A glutamate on a helix, with apolar side chains from that helix and a neighboring strand close by, marks this site on the target, bacterial ribosome hibernation promoting factor. The binder is a nanobody. Every structure and outcome here is a computer prediction, untested by experiment.

Target sequence: MNLQIQSHDFALTEGLRQHVETRLACALNHGQEVVTRIVVRLADVNGPRGGEDKSCSIEVRIKGAPALVVEDTQSDLYVAVDRASGRIGRTLDRYLARRREAAMPAASQQPSPAEERP

Starting nanobody: QVQLQESGGGLVQAGGSLRLSCAASGRTDLLRVMGWFRQAPGKEREFVAAIRWKGGSTKYVDSVKGRFTISRDNSKNTVYLEMNSLKPEDTAVYYCGAKLLLTGITESPDEYYYWGQGTQVTVSS

The two are predicted to dock like this:
């Protein structure tokens, strides 16, 4: 897995790098092994001094699947990271659930009658 | 938020031994890899050894293979570097680093976002 953190028009502090890694570790806890690349893009969308719109975009690449992408914009960059990380974690969880269903052998994995009946 | 604290450095004669310790605190439930790096005056921080928290697989720089051993004690959230047959060229500040994302074992210090303050190892001839 490759992790890249990009910042646009501001310094990428050590504290911010650590926050991003911690939030991703929490969000991707049980799914990290399928991930081949993570790109985090941090920006101040207003750019000028005193800008209030901070964005966090997270792209997660999984071999053999389309990339998972989320974005969140907040007045606080740490909050944007928190929300984007939560969203990408839930998105990965849904992908992994679908992957497990697709990997079940159709001929040998019949649901019990009780599990499939409305 | 992981904090790292190294200990065990010191002055030793060539051929001697030291054991370094790195104690982790904070969100230690997120630890994936811990590593040792070293930095001599005027040089960049360079890889020494790393260990995966789950499974315990290790990697070493060639110059320390057979002399240094990295190990872990998960109950104490501590990693060790046992250094034997020390040479003057091993003289450096030794740093402990931690990774919370499973990216494999890496030799690049840029892959580590958590660092201790370092411990001095001096090997006299």
């Amino acid at each position: 897995m490759n992790l890249q953190i990009q910042s646009h028009d501001f310094a990428l502090t050590e504290g911010l790098r650590q926050h991003v890694e911690t939030r991703l570790a929490c969000a991707l806890n049980h799914g990290q092994e399928v991930v081949t690349r993570i790109v985090v893009r941090l920006a101040d969308v207003n750019g000028p001094r005193g800008g209030e719109d901070k964005s966090c975009s997270i792209e997660v690449r999984i071999k053999g699947a389309p990339a998972l992408v989320v974005e969140d914009t907040q007045s606080d960059l740490y909050v944007a990271v928190d929300r984007a990380s939560g969203r990408i974690g839930r998105t990965l969880d849904r992908y992994l659930a679908r992957r497990r269903e697709a990997a079940m052998p159709a001929a040998s994995q019949q649901p019990s009658p009780a599990e499939e009946r409305p | 938020q992981v904090q790292l604290q190294e200990s065990g450095g010191g002055l030793v004669q060539a051929g001697g031994s030291l054991r370094l310790s790195c104690a982790a605190s904070g969100r230690t439930d997120l630890l994936r890899v811990m590593g040792w790096f070293r930095q001599a005056p005027g040089k960049e921080r360079e890889f020494v050894a790393a260990i995966r928290w789950k499974g315990g697989s290790t990697k070493y720089v060639d110059s320390v293979k057979g002399r240094f051993t990295i190990s872990r004690d998960n109950s104490k959230n501590t990693v060790y570097l046992e250094m034997n047959s020390l040479k003057p060229e091993d003289t450096a500040v030794y740093y402990c680093g931690a990774k919370l994302l499973l990216t494999g074992i890496t030799e690049s210090p840029d892959e580590y976002y958590y660092w201790g303050q370092g411990t001095q190892v001096t090997v006299s001839s």

Numbering runs sequentially along each chain, with no antibody scheme. The glutamate is target E21, which the nanobody meets with L100, L101 and Y113 of its CDR3 loop, while L30 and R32 of CDR1 reach toward target A25, C26 and N29. Each trial mutates the best nanobody so far, called the baseline, and is judged against it.

Problem 1. R27 in CDR1 grazes target C26, while L100 lies against target E21 and T22 and hydrogen-bonds to E21 through its backbone. What do R27W and L100R do?

Solution. The calculation disfavors them, and the baseline stays. No reliable pose emerges, so the cause is uncertain. Arginine might seem a natural partner for target E21, but a nearby opposite charge does not guarantee a salt bridge.

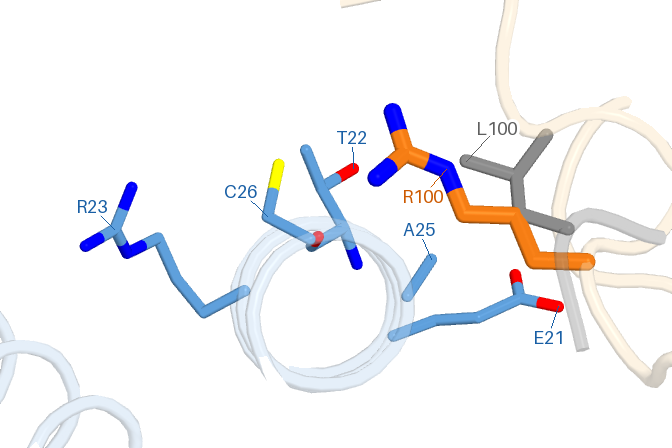
L100R overlaid on the baseline pose, with the old side chain gray, the new one orange and target residues, including E21 and T22, blue. The close-ups each come from a single predicted structure, whose polar contacts are dashed; the text goes by what most predictions agree on, which may be fewer bonds.

Problem 2. L30 rests on target A25 and C26. Y113 covers target L3, I5, R17 and E21, and its backbone bonds to target Q18. How do L30R and Y113D fare?

Solution. They are expected to hurt and are dropped. The nanobody cannot be placed with confidence. Both mutations bring charge to apolar contacts, and target E21 may also repel the aspartate.

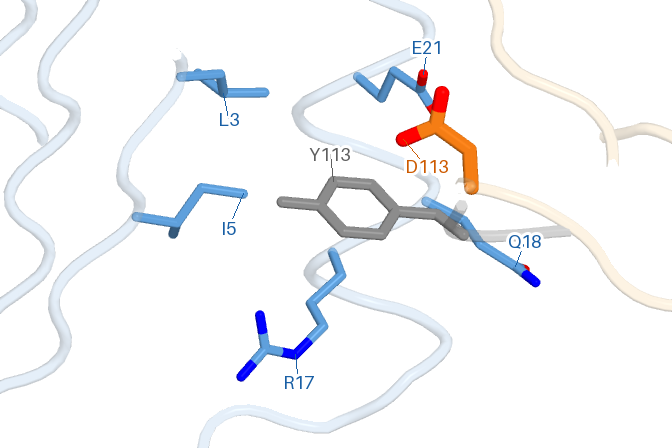
Y113D overlaid on the baseline pose near target L3, I5, R17 and E21.

Problem 3. L30R, at the same contact with target A25 and C26, now comes with Y114V in CDR3. Y114 leans on target Q18 and hydrogen-bonds to its backbone and to target T22. What follows?

Solution. This pair is disfavored and set aside, with no dependable pose. Valine's side chain cannot form hydrogen bonds, though L30R, shared with the previous trial, could equally be responsible.

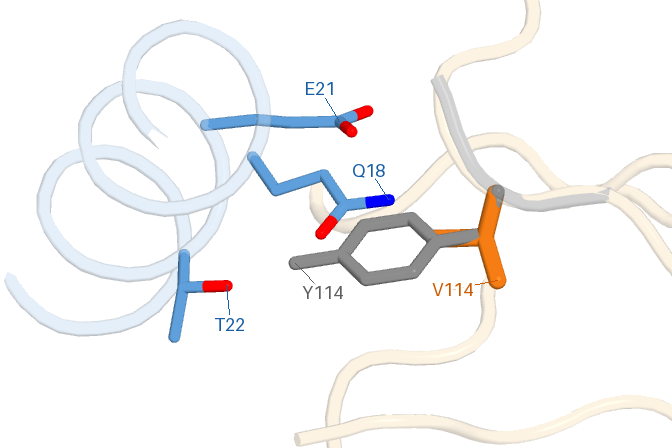
Y114V overlaid on the baseline pose near target Q18, E21 and T22.

Problem 4. In CDR3, T103 only brushes target M1, and E111 has no consistent contact. What comes of T103N and E111Q?

Solution. The calculation strongly favors them, and both enter the baseline. Q111 lies against target N2 and hydrogen-bonds to the backbone of target L3. N103 has no lasting contact, and nanobody Q1 loses a bond to target T22. Unlike glutamate, glutamine can donate a hydrogen bond to a strand's backbone, which may explain the gain, although neither mutation is tested alone.

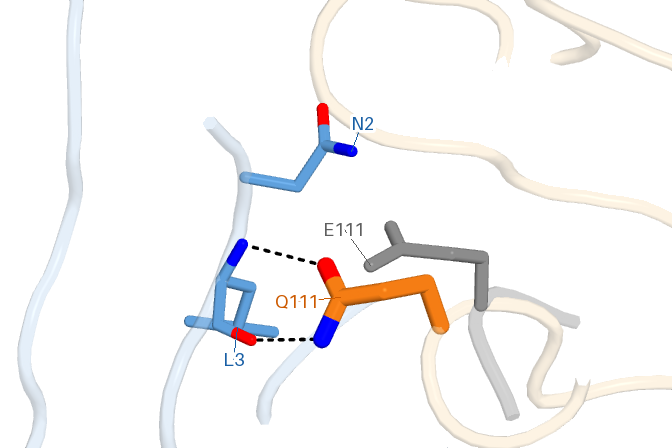
E111Q beside target N2 and L3.

Problem 5. L100 touches target E21 and bonds to it through its backbone. L102, also in CDR3, now sits among target M1, N2, V35 and I38, its backbone bonded to target Q32. What is the effect of L100Q and L102V?

Solution. They are expected to hurt badly and are not kept. No trustworthy pose shows why. Added polarity at 100 may be costly, or valine, which branches close to the backbone, may distort the loop.

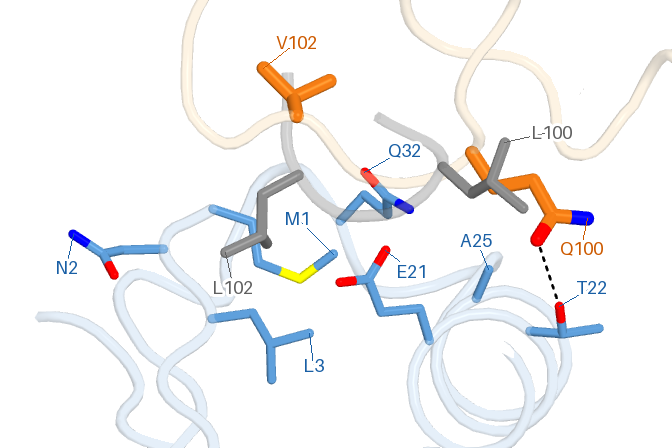
L100Q and L102V with target M1, N2, E21 and Q32.

Problem 6. L102G removes the side chain that meets target M1, N2, V35 and I38, and T106P changes a CDR3 residue with no regular contact. How does the design respond?

Solution. The calculation is about neutral, so the baseline stands. G102 keeps the backbone bond to target Q32, P106 finds no steady partner, and L100 gains contact with target T22. Either leucine's packing at 102 adds little, or the other changes offset its loss.

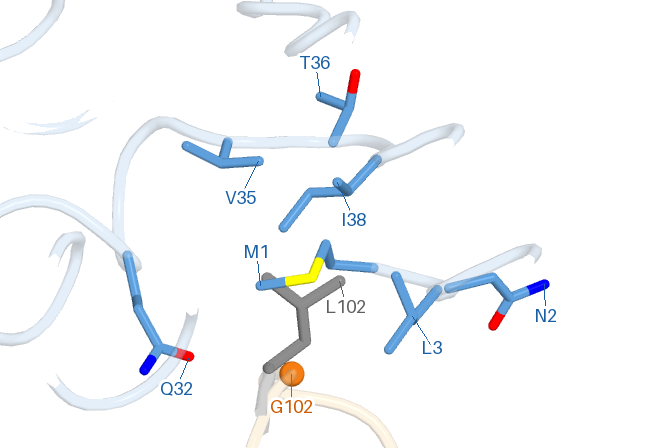
L102G with target M1, N2, Q32, V35 and I38.

Problem 7. L30F enlarges the residue on target A25 and C26, and Y113F takes the hydroxyl off the ring covering target L3, I5, R17 and E21. What is the outcome?

Solution. The pair is strongly disfavored and discarded, and its placement is uncertain. A ring at 30 may crowd the helix, or the hydroxyl may matter here; this trial cannot separate the two.

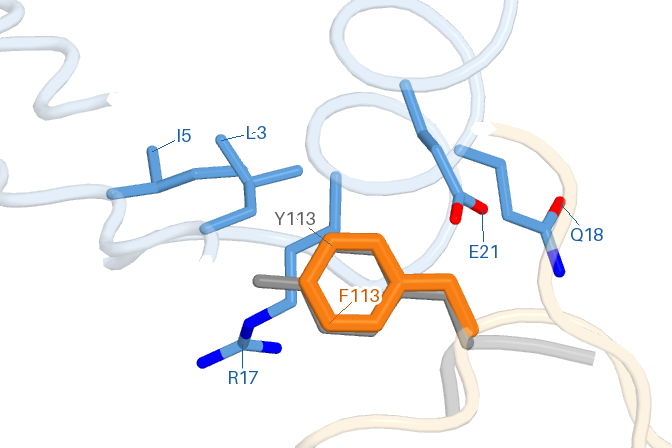
Y113F with target L3, I5, R17 and E21.

Problem 8. L100 and Y113 both touch target E21, the tyrosine also reaching target L3, I5, R17 and Q18. What happens with L100I and Y113S?

Solution. They are expected to hurt, and the baseline holds. I100 still touches target E21 but loses its backbone bond. S113 hydrogen-bonds to that glutamate and gives up the ring's packing. L101 parts from target E21, and L30 from target C26. Nanobody R32 gains bonds to target A25 and Q32, and nanobody R52 a salt bridge to target E33, but these polar gains apparently fall short of the losses.

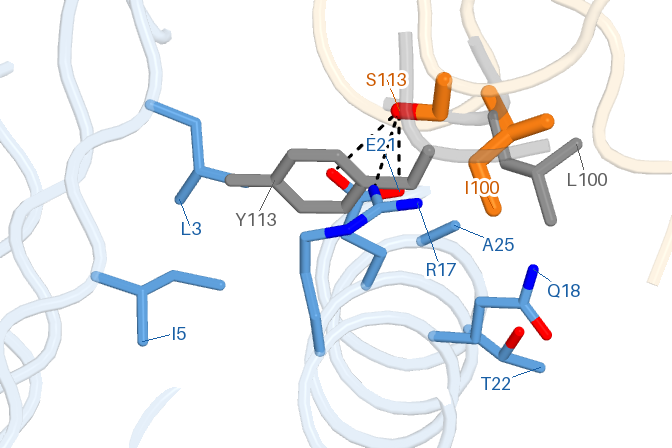
L100I and Y113S with target L3, I5, R17 and E21.

Problem 9. In CDR3, K99 skims target E21 and G104 has no stable contact. How do K99S and G104T compare with the baseline?

Solution. The calculation disfavors them, so neither is kept. S99 hydrogen-bonds to target E21, L100 picks up target T22, and T104 remains unengaged. However, the backbone bonds from L101 to target E21 and from L102 to target Q32 disappear, as does L102's contact with target N2. The new bond may come at the price of the loop's fit.

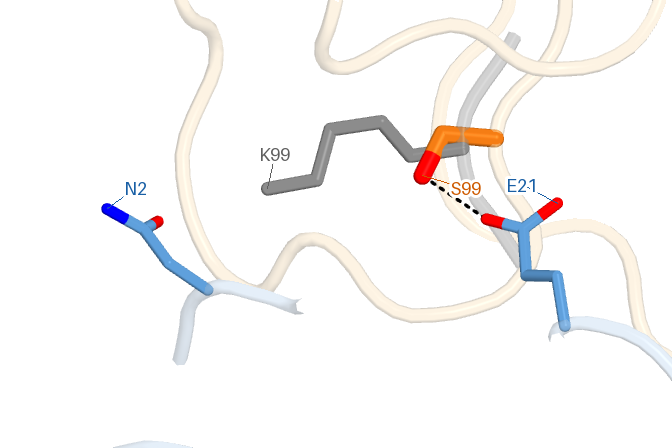
K99S with target N2 and E21.

Problem 10. L102 meets target M1, N2, V35 and I38, with a backbone bond to target Q32. Y114 bonds to target Q18 and T22. What do L102F and Y114T bring?

Solution. They are expected to help, and both join the baseline. F102 keeps the leucine's packing partners and adds target L3, though without the backbone bond. T114 only grazes target Q18 and E21. Framework residues Q1 and V2 now bond to target Q18, and nanobody R32 to target Q32, while L101 and Y113 lose their backbone bonds. Plausibly the ring fills the apolar patch more fully, while the smaller threonine lets the nanobody's N-terminus approach.

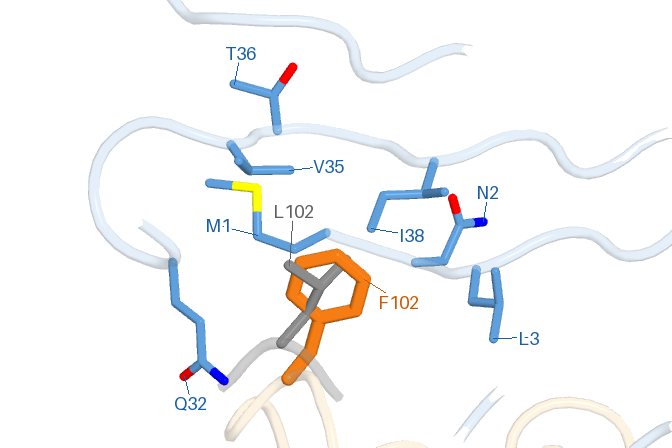
L102F with target M1, N2, L3, V35 and I38.

Problem 11. Nanobody R32 hydrogen-bonds to target N29 and Q32. L100 rests on target E21 and T22, its backbone bonded to the glutamate. Where do R32N and L100V lead?

Solution. The variant is heavily disfavored by the calculation and is dropped, with no convincing pose. Both side chains become shorter and may no longer reach their partners.

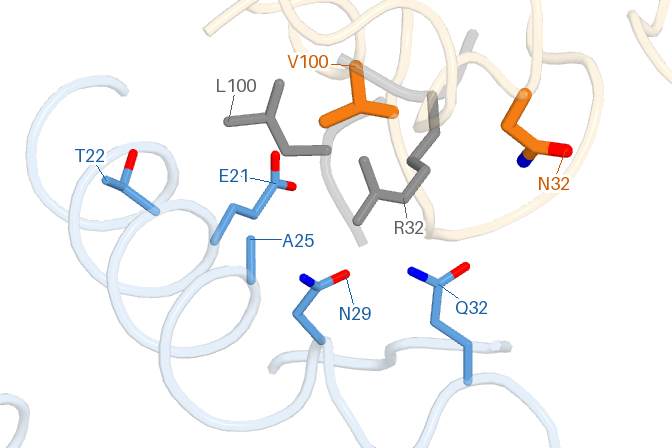
R32N and L100V with target E21, T22, N29 and Q32.

Problem 12. L101 nestles among target L3, L24, A25 and I38, beside F102 on target M1, N2, L3, V35 and I38. What results from L101F and F102Y?

Solution. They are expected to hurt greatly, and the baseline remains. The pose shifts: F101 adds target M1 and E21, but Y102 keeps only a backbone-to-backbone bond with target M1. L30, L100 and N103 find new packing, while Q1 and V2 lose their bonds to target Q18 and L100 its bond to target E21. The added bulk or the hydroxyl may push the ring at 102 off its patch.

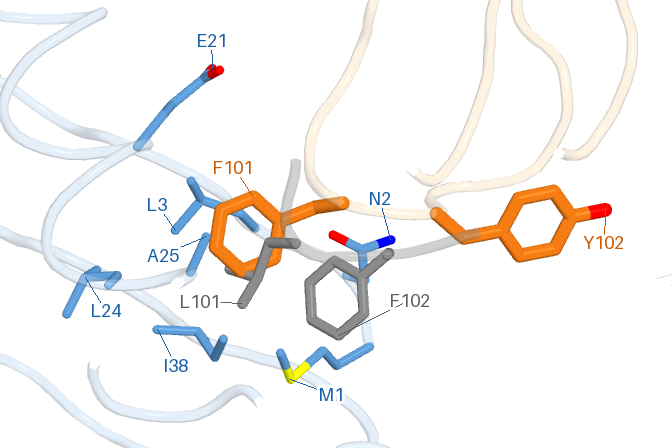
L101F and F102Y with target M1, L3, E21, L24 and I38.

Problem 13. L30 lies on target A25 and C26, and F102 on target M1, N2, L3, V35 and I38. What about L30E and F102H?

Solution. The calculation strongly disfavors the pair, which is left behind. No pose is reliable, but both mutations put polar groups against largely apolar surfaces, where shedding water probably earns them little.

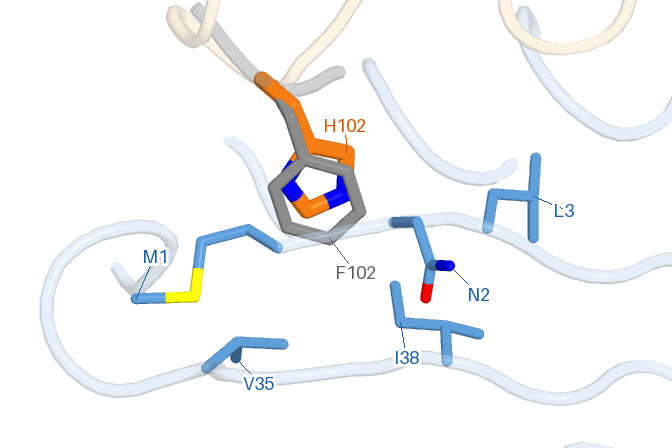
F102H overlaid on the baseline pose near target M1, L3, V35 and I38.

Problem 14. R27 makes glancing contact with target C26. Y113 covers target L3, I5, R17 and E21 and now hydrogen-bonds to the backbone of L3. How do R27L and Y113F fare?

Solution. They are favored by the calculation and carried forward. L27 just brushes target T22, and F113 keeps the ring's packing without the hydrogen bond. L101 regains its backbone bond to target E21 but leaves target I38, while Q111 settles against target N2 and T114 against target Q18. The hydroxyl thus seems dispensable, which casts suspicion on L30F in trial 7, though the baseline there is different.

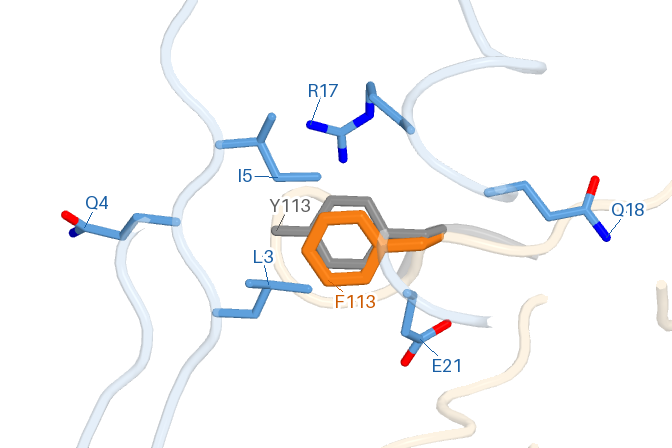
Y113F with target L3, Q4, I5, R17 and E21.

Problem 15. L100 touches target E21 and bonds to it through its backbone, and the backbone of D110 in CDR3 bonds to target R17. What do L100E and D110L do?

Solution. They are expected to hurt severely and are not adopted. With no credible pose, charge is only a guess: E100 would sit beside target E21, and L110 removes a negative charge near target R17.

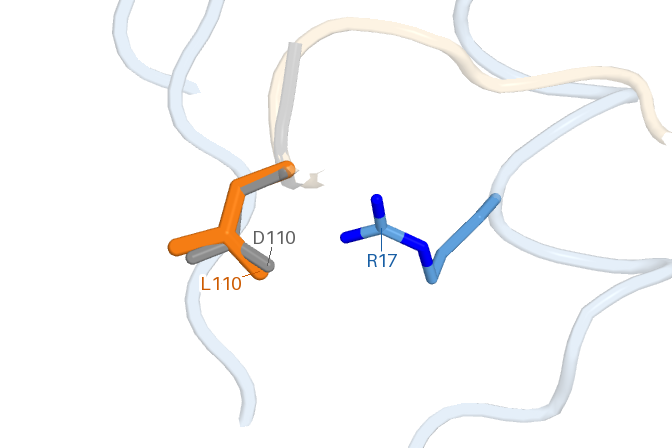
D110L overlaid on the baseline pose near target R17.

Problem 16. L101 contacts target L3, E21, L24, A25 and Q32, and F102 spans target M1, N2, L3, V35 and I38. What follows from L101D and F102Q?

Solution. Strongly disfavored, this variant leaves the baseline unchanged and has no well-defined placement. Two adjacent hydrophobic side chains become polar, which likely removes much of the interface's apolar core.

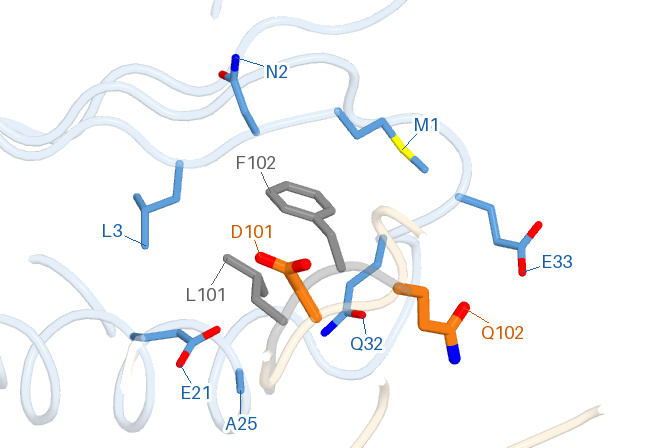
L101D and F102Q overlaid on the baseline pose near target M1, L3, E21 and A25.

Problem 17. L100 lies against target E21, with a backbone bond to it, and T114 rests on target Q18. How does the design respond to L100I and T114V?

Solution. The calculation disfavors them sharply, and both are dropped. There are no dependable contacts to explain so large an effect from size-preserving mutations. Isoleucine's early branch may disturb the backbone at 100, consistent with the bond lost in trial 8, but losing threonine's hydroxyl could also count.

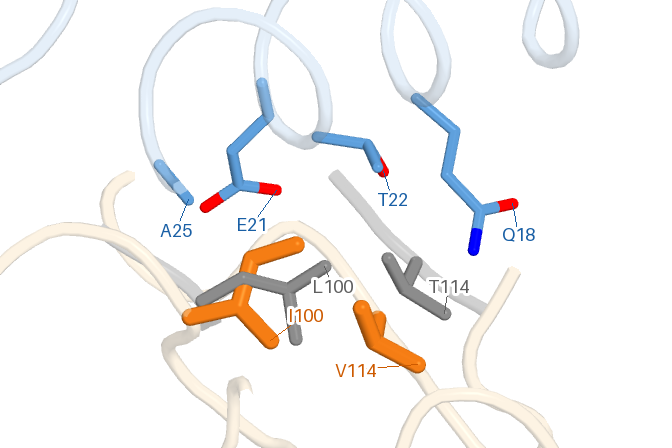
L100I and T114V with target Q18, E21 and T22.

Problem 18. K99 lightly touches target E21. L101 bonds to that glutamate through its backbone and also meets target L3, L24, A25 and Q32. What is the effect of K99R and L101N?

Solution. They are expected to hurt a great deal, so the baseline stays. The pose is unresolved. Since arginine preserves the charge at 99, a polar asparagine in leucine's apolar surroundings is the likelier cause, though it is not isolated.

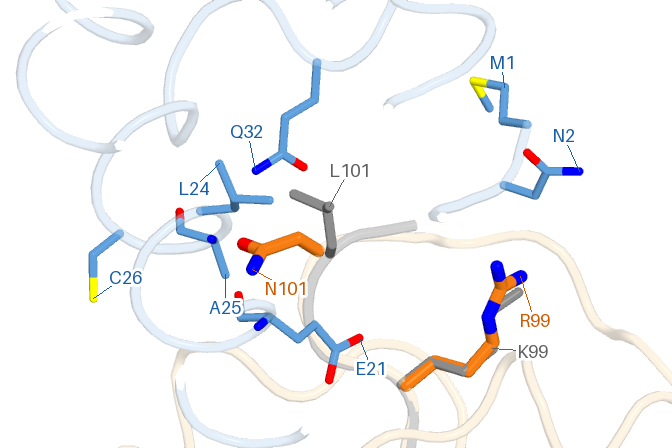
K99R and L101N overlaid on the baseline pose near target E21, L24, A25 and Q32.

The best design overall comes from trial 14. It carries R27L, L102F, T103N, E111Q, Y113F and Y114T, is strongly favored over the start, and has a confidently predicted interface.

Final nanobody: QVQLQESGGGLVQAGGSLRLSCAASGLTDLLRVMGWFRQAPGKEREFVAAIRWKGGSTKYVDSVKGRFTISRDNSKNTVYLEMNSLKPEDTAVYYCGAKLLFNGITESPDQYFTWGQGTQVTVSS

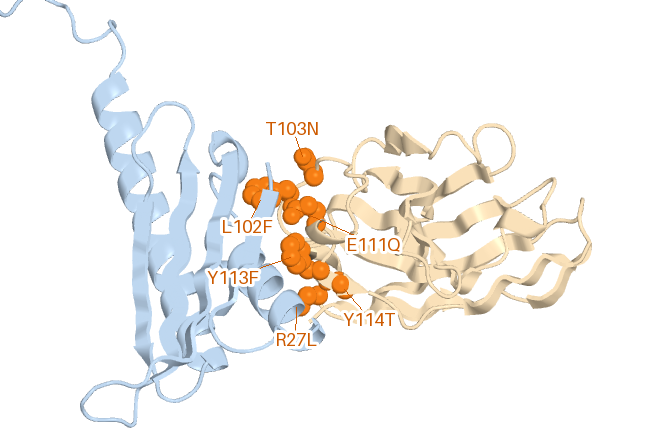
The whole final complex, with the target pale blue, the nanobody pale orange and the side chains that differ from the start as orange spheres.

Against this target, the predictions favor hydrophobic CDR3 side chains spanning the helix and adjacent strands: leucine at 101 on target L3, L24 and A25, phenylalanine at 102 toward target M1, V35 and I38, and an aromatic ring at 113 over target L3, I5, R17 and E21. Leucine is also preferred at 100 and at 30, along the helix. Hydrogen bonds surround this packing, from the backbones of 100 and 101 to target E21, from glutamine at 111 to the backbone of target L3, and from arginine at 32 to target Q32. With a small threonine at 114, the nanobody's N-terminus also bonds to target Q18.

The predictions disfavor variants with charged or polar replacements at 30, 100, 101 or 102, rings at 30 or 101, isoleucine or valine at 100, or a small polar residue at 113. They also disfavor new side-chain bonds to target E21 that come at the expense of the loop's backbone bonds. Because every trial pairs two mutations, each single-position preference remains an inference.